# Side-chain replacements in an antibody Fv against a TerB family protein

The most distinctive residue of this site is a lysine in a target loop, touched by three aromatic rings of the starting antibody. An aspartate sits next to it, and nearby helices offer nonpolar surface. The target is a TerB family tellurite resistance protein from Bacteroidales.

Target sequence: MKVNFDKTFKDCFGNEVVNDKTGKATNIAESLCMVIFNLNSMGGVPLPPDKKYALHKICQKIACSPGEVELTTEEGTLLKEIAAEAYSCGAYGQVADIIENNV

Starting Fv: VH: QVQLVQSGAEVKKPGASVKVSCKASGYTFFQYFTNWMRQAPGQGLEWMGWIYPVDNDTTYADKFQGRVTFTLDTSISTAYMELSRLRSDDTAVYYCARYGQENLFSSTGLDIWGQGTLVTVSS VL: DVVMTQSPLSLPVTLGQPASISCRSSQSLVDKFGRNLLHWYLQKPGQSPQLLIYLASNRFSGVPDRFSGSGSGTDFTLKISRVEAEDVGVYYCMQSIGDDDTFGQGTKLEIK

Co-folded model of the target and the binder:
């Protein structure tokens, strides 16, 4: 599947939302890459090496591709799992929508 | 078990620097602000500033501008505070704490605190 | 800087009685979304501060319902409906609307 994470998070009215402390918008691709890069565990359980490597490869795809990236179904599922733990409802939903709207 | 664990107590001479570490566990470290506070013996709490890993942004309270530096090592989920040109009135317990969040864009109060690090500055 | 003023600074209370702590700011703490950026903390003897109330009136997870916060703009109140022995410590309000966060001076609650 081809997906594009090079977008900023939006509010429920479609306007760009900014952090209340920094005043800066958050790019979804950059946020995902930082989540993945720093991830050591999920649900309190340390990540096994094969999942760490799979996540590293996904991060490389996102970081190295302006615009669209190609993901397998397994990679899309793994990203949604990561996003569900890392993000609140509105941010998770936007990430999930990007992944699922291209299936 | 969301927690912040700080480095041990330090004794310094006037004019030296101190670097206090604050290691996070149980949460997505780089998505939260890490704040620094201090508390002199018998005194109230004083905010020193924050660092935000997402865009590596910092804010220093005016009182500490030019003497304090916040840094990160996101690979080990650790924040650092370095205070230079120490004086005897810098003797305090130094705390790290994170802002809680309503969502990715909206911070609340300081919901998780480190255990504190005593820094004693004496000649 | 936003100045935070707490009253009283010392609060002796009999076990089981109510307690009330006032916090006043030099500027409105209402942000552009209508939130009051005022938070309450308890520092028990020998411990780090812990969050009690955030955004003026929301109890943090695990905080007993005998604690409540109220107020808006510049005047805020923390109430304890029945003081227990474990409530001893120093209570701080903190604003997070200004460029610098600032704390009140603290209110020391003691059992008399």
């Amino acid at each position: 599947m081809k997906v594009n994470f090079d977008k900023t998070f939006k509010d429920c009215f479609g306007n760009e939302v900014v952090n209340d402390k920094t005043g800066k918008a958050t790019n979804i691709a950059e946020s995902l890459c930082m989540v993945i890069f720093n991830l050591n565990s999920m649900g309190g359980v340390p990540l096994p090496p094969d999942k760490k490597y799979a996540l590293h490869k996904i991060c490389q795809k996102i970081a190295c591709s302006p615009g669209e990236v190609e993901l397998t179904t397994e990679e899309g599922t793994l990203l949604k799992e990561i996003a569900a733990e890392a993000y609140s409802c509105g941010a998770y939903g936007q990430v999930a929508d990007i992944i699922e709207n291209n299936v | 078990q969301v927690q912040l664990v700080q480095s041990g107590a330090e004794v310094k001479k006037p004019g030296a620097s101190v670097k206090v570490s604050c290691k996070a566990s149980g949460y997505t470290f780089f998505q939260y602000f890490t704040n620094w506070m201090r508390q002199a013996p018998g005194q109230g709490l004083e905010w020193m500033g924050w660092i935000y890993p997402v865009d590596n942004d910092t804010t220093y309270a005016d009182k500490f501008q030019g003497r304090v530096t916040f840094t990160l090592d996101t690979s080990i989920s650790t924040a650092y505070m370095e205070l230079s040109r120490l004086r005897s009135d810098d003797t305090a317990v130094y705390y790290c704490a994170r802002y809680g969040q309503e969502n990715l864009f909206s911070s609340t109060g300081l919901d998780i605190w480190g255990q504190g690090t005593l820094v004693t500055v004496s000649s | 800087d936003v100045v935070m003023t707490q009253s009283p600074l010392s609060l002796p209370v009999t076990l089981g009685q109510p307690a009330s702590i006032s916090c006043r700011s030099s500027q409105s703490l209402v942000d552009k979304f209508g939130r009051n950026l005022l938070h309450w903390y308890l520092q028990k003897p020998g411990q780090s501060p812990q969050l009690l109330i955030y955004l003026a009136s929301n109890r943090f997870s695990g905080v007993p319902d005998r604690f409540s916060g109220s107020g808006s703009g510049t005047d805020f109140t923390l109430k304890i409906s029945r003081v227990e022995a474990e409530d001893v410590g120093v209570y701080y309000c903190m604003q997070s609307i200004g460029d610098d966060d600032t704390f009140g001076q603290g209110t020391k609650l003691e059992i008399k």

All structures and binding effects here come from computation, not measurement. Binder residues are marked heavy or light and numbered sequentially along each chain, without an antibody numbering scheme. Each mutant is built on, and compared with, the working design, meaning the best one so far.

## Heavy W50Y and P53W

In CDR-H2, heavy W50 rests against that lysine, target K21, and its neighbour T22, while heavy P53 has no steady contact. Once both replacements are made, the predicted interaction is undermined, so the start remains the working design. The mutant has no reliable pose. A smaller ring may cover the loop less well, or losing proline may reshape CDR-H2.

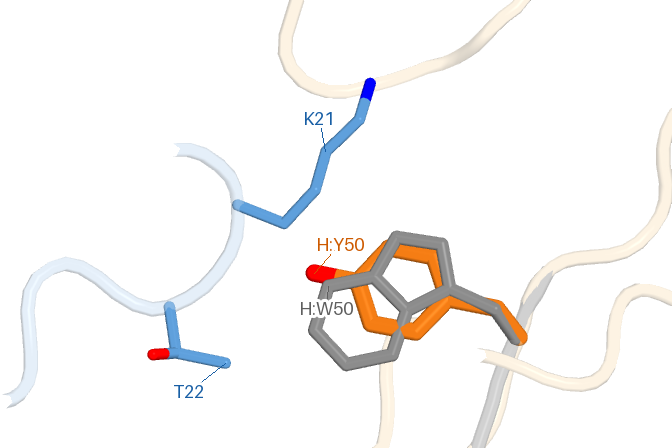
Heavy W50Y laid onto the earlier design's pose, with the old side chain gray, the new one orange, and target K21 and T22 blue. These views use one predicted model apiece and draw its polar contacts as dashes; some don't hold up in repeat predictions, and the text doesn't count them.

## Heavy V54L and L104M

Heavy V54 in CDR-H2 has no regular partner, and heavy L104 in CDR-H3 lies against target F9 and Y87. With both replacements, predicted binding goes up, and this becomes the working design. Heavy L54 reaches target M34, while heavy M104 keeps both aromatic partners. Leucine's extra reach or methionine's flexibility could be responsible, but this mutant cannot separate them.

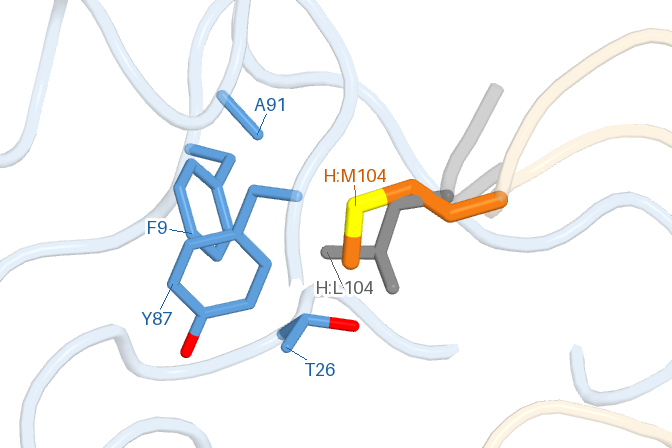
Heavy L104M with target F9, T26, Y87 and A91.

## Heavy F33L

Heavy F33 in CDR-H1 lies across target N19, K21 and T22. Bearing leucine here, the binder is predicted to bind much less strongly, so phenylalanine stays. No dependable pose emerges, but a branched aliphatic group probably cannot cover three loop residues as a flat ring does.

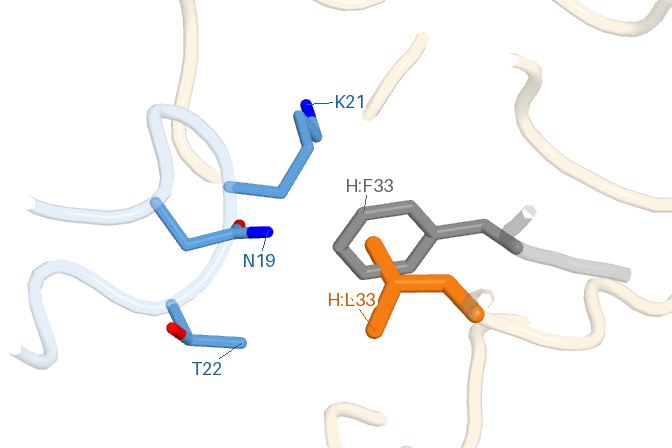
Heavy F33L with target N19, K21 and T22.

## Heavy M104Y

Heavy M104 touches target F9 and Y87. Tyrosine in its place seems to diminish computed affinity and is not kept. Its contacts are uncertain, though a rigid, bulky ring may fit between those aromatics less easily than an aliphatic chain.

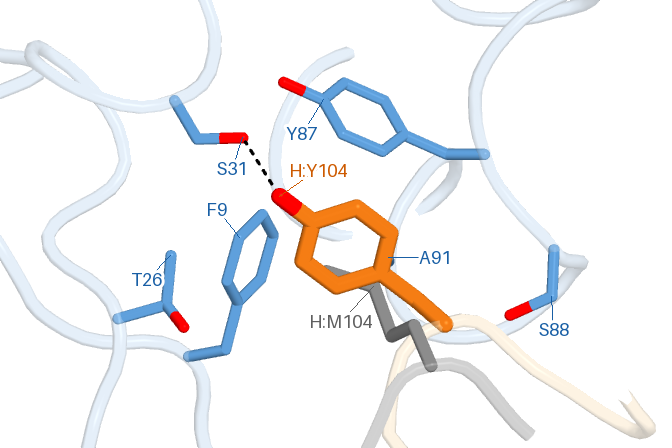
Heavy M104Y with target F9, T26, S31, Y87, S88 and A91.

## Heavy W50E

Glutamate replaces the heavy-chain tryptophan that covers target K21 and T22. This mutant's predicted affinity is far lower than the working design's, and it is dropped. The binder cannot be placed with confidence. Any attraction to the lysine presumably fails to repay the loss of the broad indole surface.

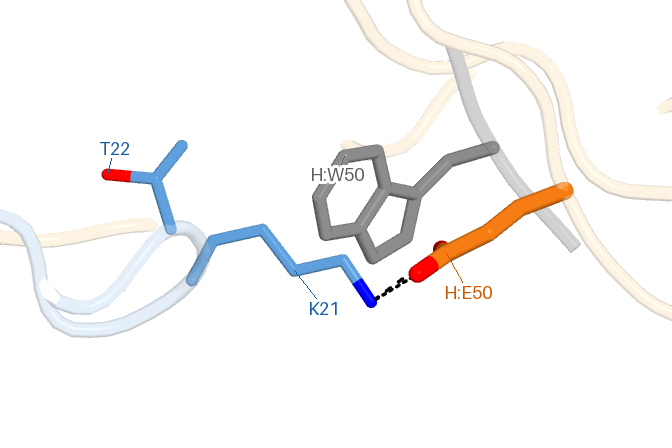
Heavy W50E with target K21 and T22.

## Heavy T28L

Heavy T28 in CDR-H1 makes no lasting contact. Once it becomes leucine, the modelled interaction is strengthened, and the replacement is carried forward. Heavy L28 meets target A86 on a helix, although heavy F105 loses touch with target V18. The likely benefit is a longer nonpolar side chain burying surface that threonine left open.

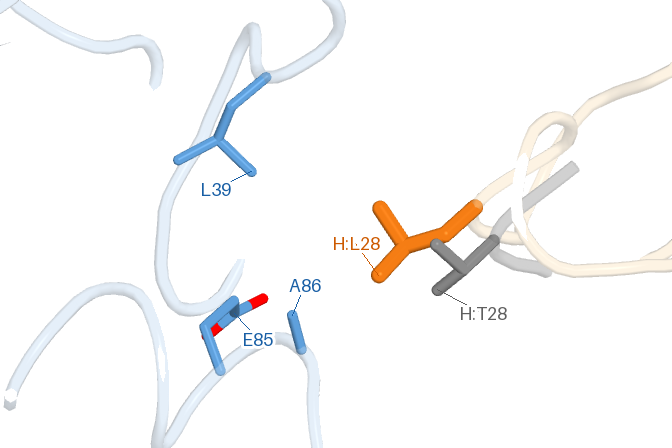
Heavy T28L with target L39, E85 and A86.

## Heavy Y99D and S106R

In CDR-H3, heavy Y99 leans on target K21, and heavy S106 only grazes target D20. With aspartate and arginine there, predicted binding falls sharply, and neither is kept. The charges look complementary on paper, yet no trustworthy pose results. Lost ring packing, crowding by arginine, or both could be the cause.

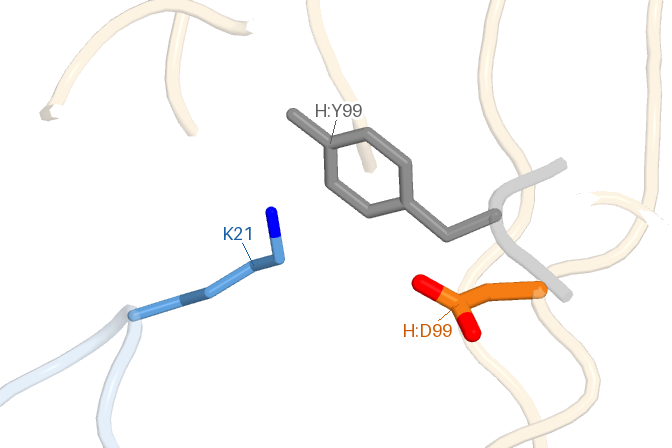
Heavy Y99D with target K21.

## Heavy Y99M and light D99A

Heavy Y99 sits against target K21, whereas light D99 in CDR-L3 has no steady partner. Bearing both replacements, the binder is expected to bind less strongly, so the working design stands. Heavy M99 makes no consistent contact, and light A99 merely brushes the lysine. New hydrogen bonds join heavy S107 to target D20 and the light G98 backbone to target K21. They apparently cannot offset the loss of the ring, the light-chain charge, or both.

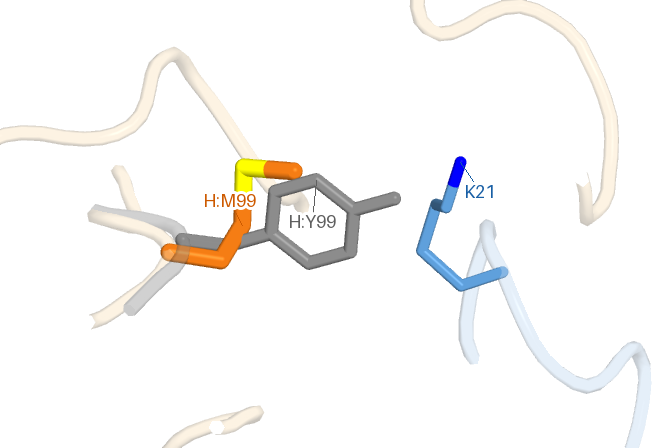
Heavy Y99M with target K21.

## Heavy F33N and W50Q

Heavy F33 and W50 both cover target K21 and T22, and the phenylalanine also touches target N19. Exchanging both for amides seems to diminish predicted affinity greatly, so the rings stay. There is no credible pose to inspect, but this polar loop plausibly needs broad surfaces against its carbon atoms more than additional hydrogen-bonding groups.

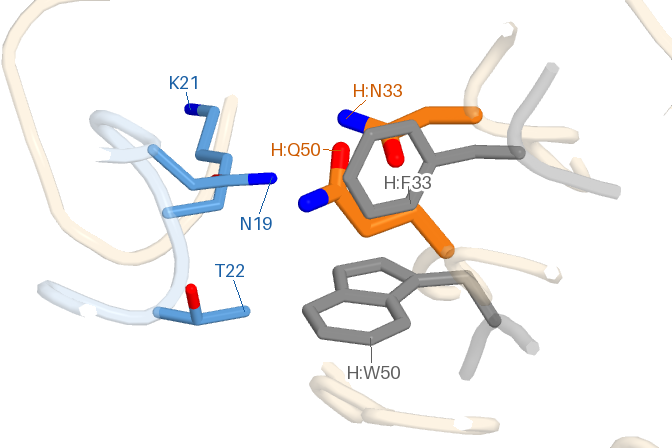
Heavy F33N and W50Q with target N19, K21 and T22.

## Heavy Y99E

Here heavy Y99, which lies along target K21, is replaced alone. The mutant's computed affinity is lower than the working design's, and tyrosine is retained. Heavy E99 still touches the lysine and forms a salt bridge with it, but the hydrogen bond from the light S96 backbone to that lysine disappears. The ion pair may not repay that loss plus the cost of stripping water from a carboxylate.

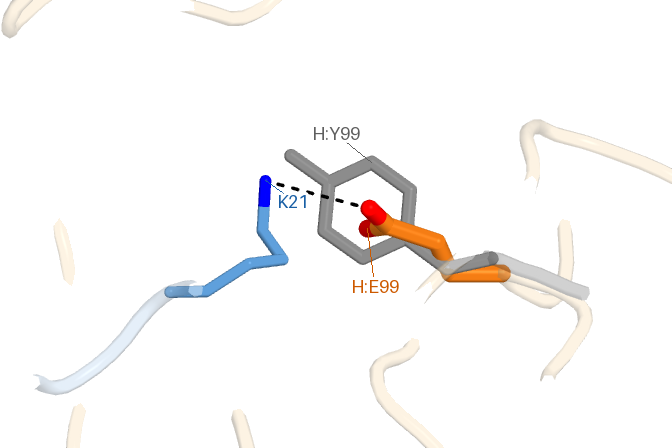
Heavy Y99E with target K21.

## Heavy S107T

Heavy S107 in CDR-H3 hydrogen-bonds through its backbone to target D20 and nestles against target K21. Once it becomes threonine, the predicted interaction is severely undermined, so serine stays. The binding geometry is unresolved. Branching at the beta carbon may crowd the loop or strain the backbone that makes the hydrogen bond.

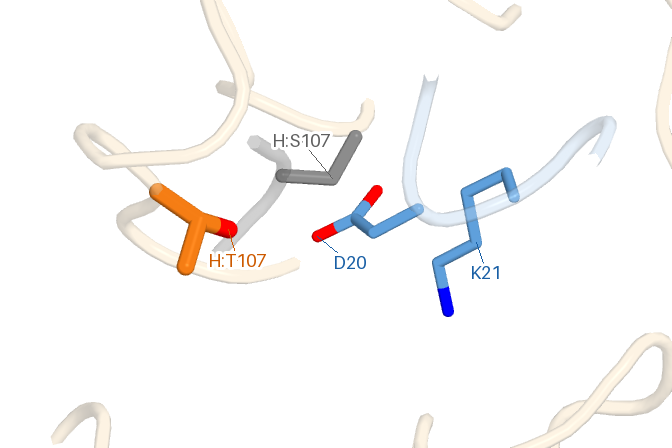
Heavy S107T laid onto the earlier design's pose, with target D20 and K21.

## Heavy F33W

This replacement enlarges the heavy-chain ring spanning target N19, K21 and T22. Predicted binding drops far below that of the working design, which is kept. No convincing pose is found. Since leucine also fares badly, the position probably needs both the flatness and the size of phenylalanine.

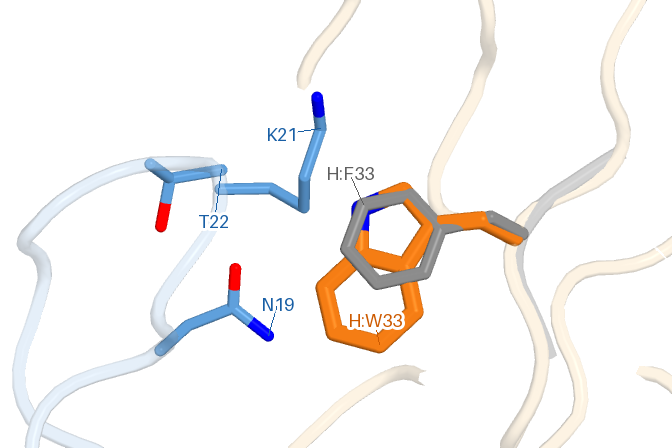
Heavy F33W with target N19, K21 and T22.

## Heavy Q31M

Heavy Q31 in CDR-H1 touches target V35 in the starting Fv, but in the working design it rests on target A86 and hydrogen-bonds to that residue's backbone. Bearing methionine here, the binder is predicted to bind much more strongly and becomes the working design. Heavy M31 settles against target Y87, while heavy M104 loses contact with target F9. A thioether on an aromatic ring is plausibly worth more than a hydrogen bond that water could also supply.

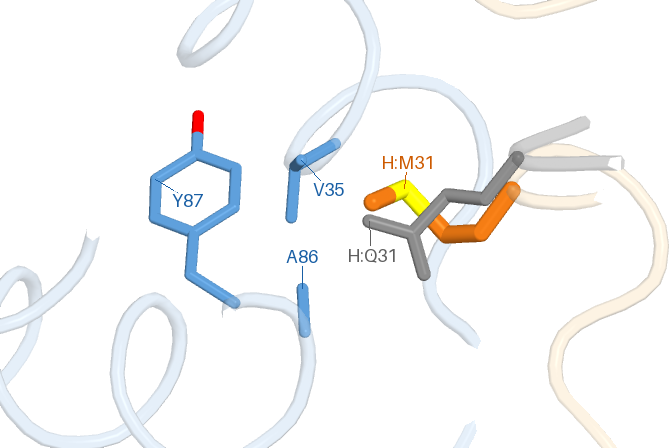
Heavy Q31M with target V35, A86 and Y87.

## Heavy S107N

Heavy S107 still holds target D20 through its backbone and touches target K21. Asparagine seems to leave computed affinity about intact, and the working design keeps serine. Heavy N107 preserves both contacts and adds hydrogen bonds to target N19 and D20. Heavy F105 regains target V18, while heavy Y52 loses target T22, so gains and losses may cancel. Tolerance of asparagine suggests that threonine's problem is branching rather than size.

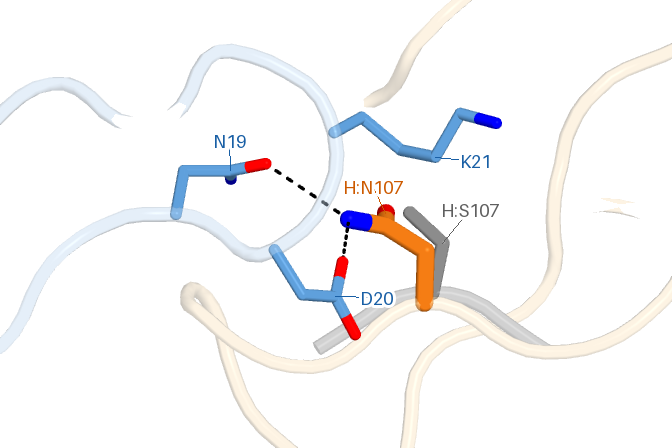
Heavy S107N with target N19, D20 and K21.

## Light R35L

Light R35 in CDR-L1 forms a salt bridge with target D20. The leucine mutant's predicted affinity is far lower, so arginine stays. Light L35 finds no stable partner, and heavy Y99 loses a hydrogen bond to target K21, although heavy M104 recovers target F9. Leaving the aspartate without its countercharge is the likely cost.

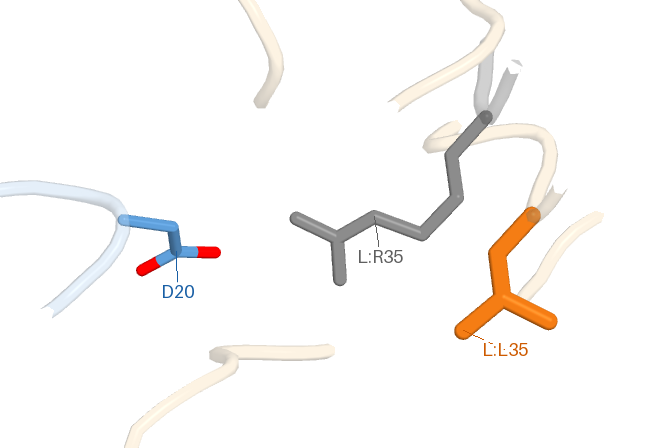
Light R35L with target D20.

## Heavy N103D and M104L

Heavy N103 in CDR-H3 skims target S88. Heavy M104 now contacts target Y87 and A91, and its backbone hydrogen-bonds to target N19. Once both replacements are made, the modelled interaction is greatly weakened, and neither is adopted. Heavy D103 still only skims the serine, while heavy L104 touches target F9 and Y87 but lacks the alanine contact and the hydrogen bond. Those losses may matter, but so may the new charge.

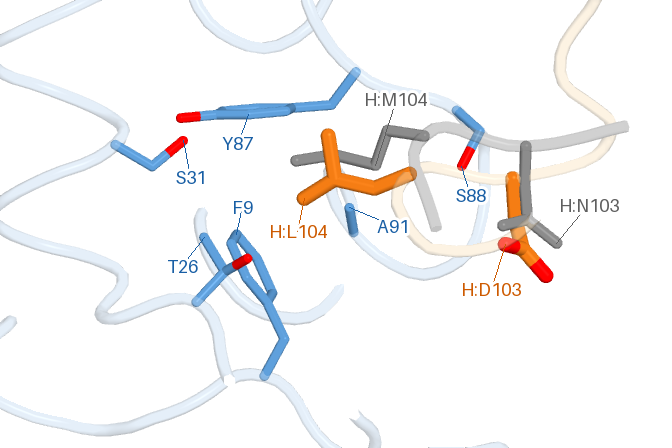
Heavy M104L and N103D with target F9, T26, S31, Y87, S88 and A91.

## The resulting design and what the target wants

The best of the series carries heavy T28L, Q31M, V54L and L104M. It is predicted to bind far better than the start, with a confidently modelled interface.

Final Fv: VH: QVQLVQSGAEVKKPGASVKVSCKASGYLFFMYFTNWMRQAPGQGLEWMGWIYPLDNDTTYADKFQGRVTFTLDTSISTAYMELSRLRSDDTAVYYCARYGQENMFSSTGLDIWGQGTLVTVSS VL: DVVMTQSPLSLPVTLGQPASISCRSSQSLVDKFGRNLLHWYLQKPGQSPQLLIYLASNRFSGVPDRFSGSGSGTDFTLKISRVEAEDVGVYYCMQSIGDDDTFGQGTKLEIK

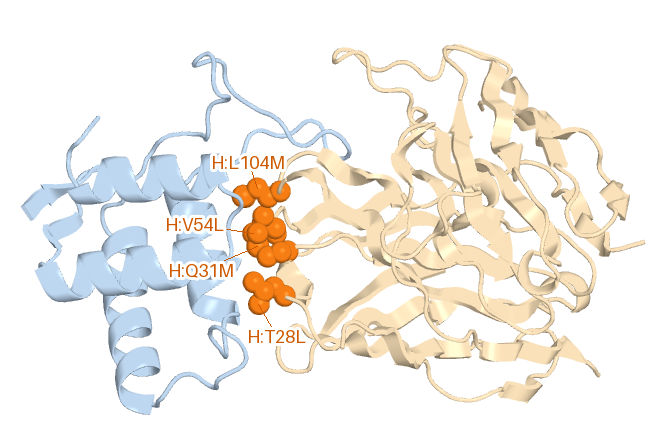
The whole final complex, with the target pale blue, the binder pale orange, and side chains that differ from the start as orange spheres.

Around target K21 and T22, the predictions favor aromatic packing: phenylalanine at heavy 33, tryptophan at heavy 50 and tyrosine at heavy 99. Salt bridges complement the rings, notably light R35 with target D20. The final model also pairs light D101 with target K21 and heavy D57 with target K24, though neither is varied here. The backbones of heavy F105 and S107 hold target D20, and heavy 107 suits serine or asparagine, both unbranched at the beta carbon.

Toward target L39, A86, Y87 and A91, the predictions favor nonpolar side chains with reach: leucine at heavy 28 and especially methionine at heavy 31. Methionine at heavy 104 looks suitable too, but its advantage over leucine is never isolated. The case for heavy L54 is weaker, as it has no steady contact in the final model.

The predictions argue against resizing the ring at heavy 33, trading the lysine's aromatic neighbours for acids or amides, placing tyrosine at heavy 104 or threonine at heavy 107, and removing the charge at light 35.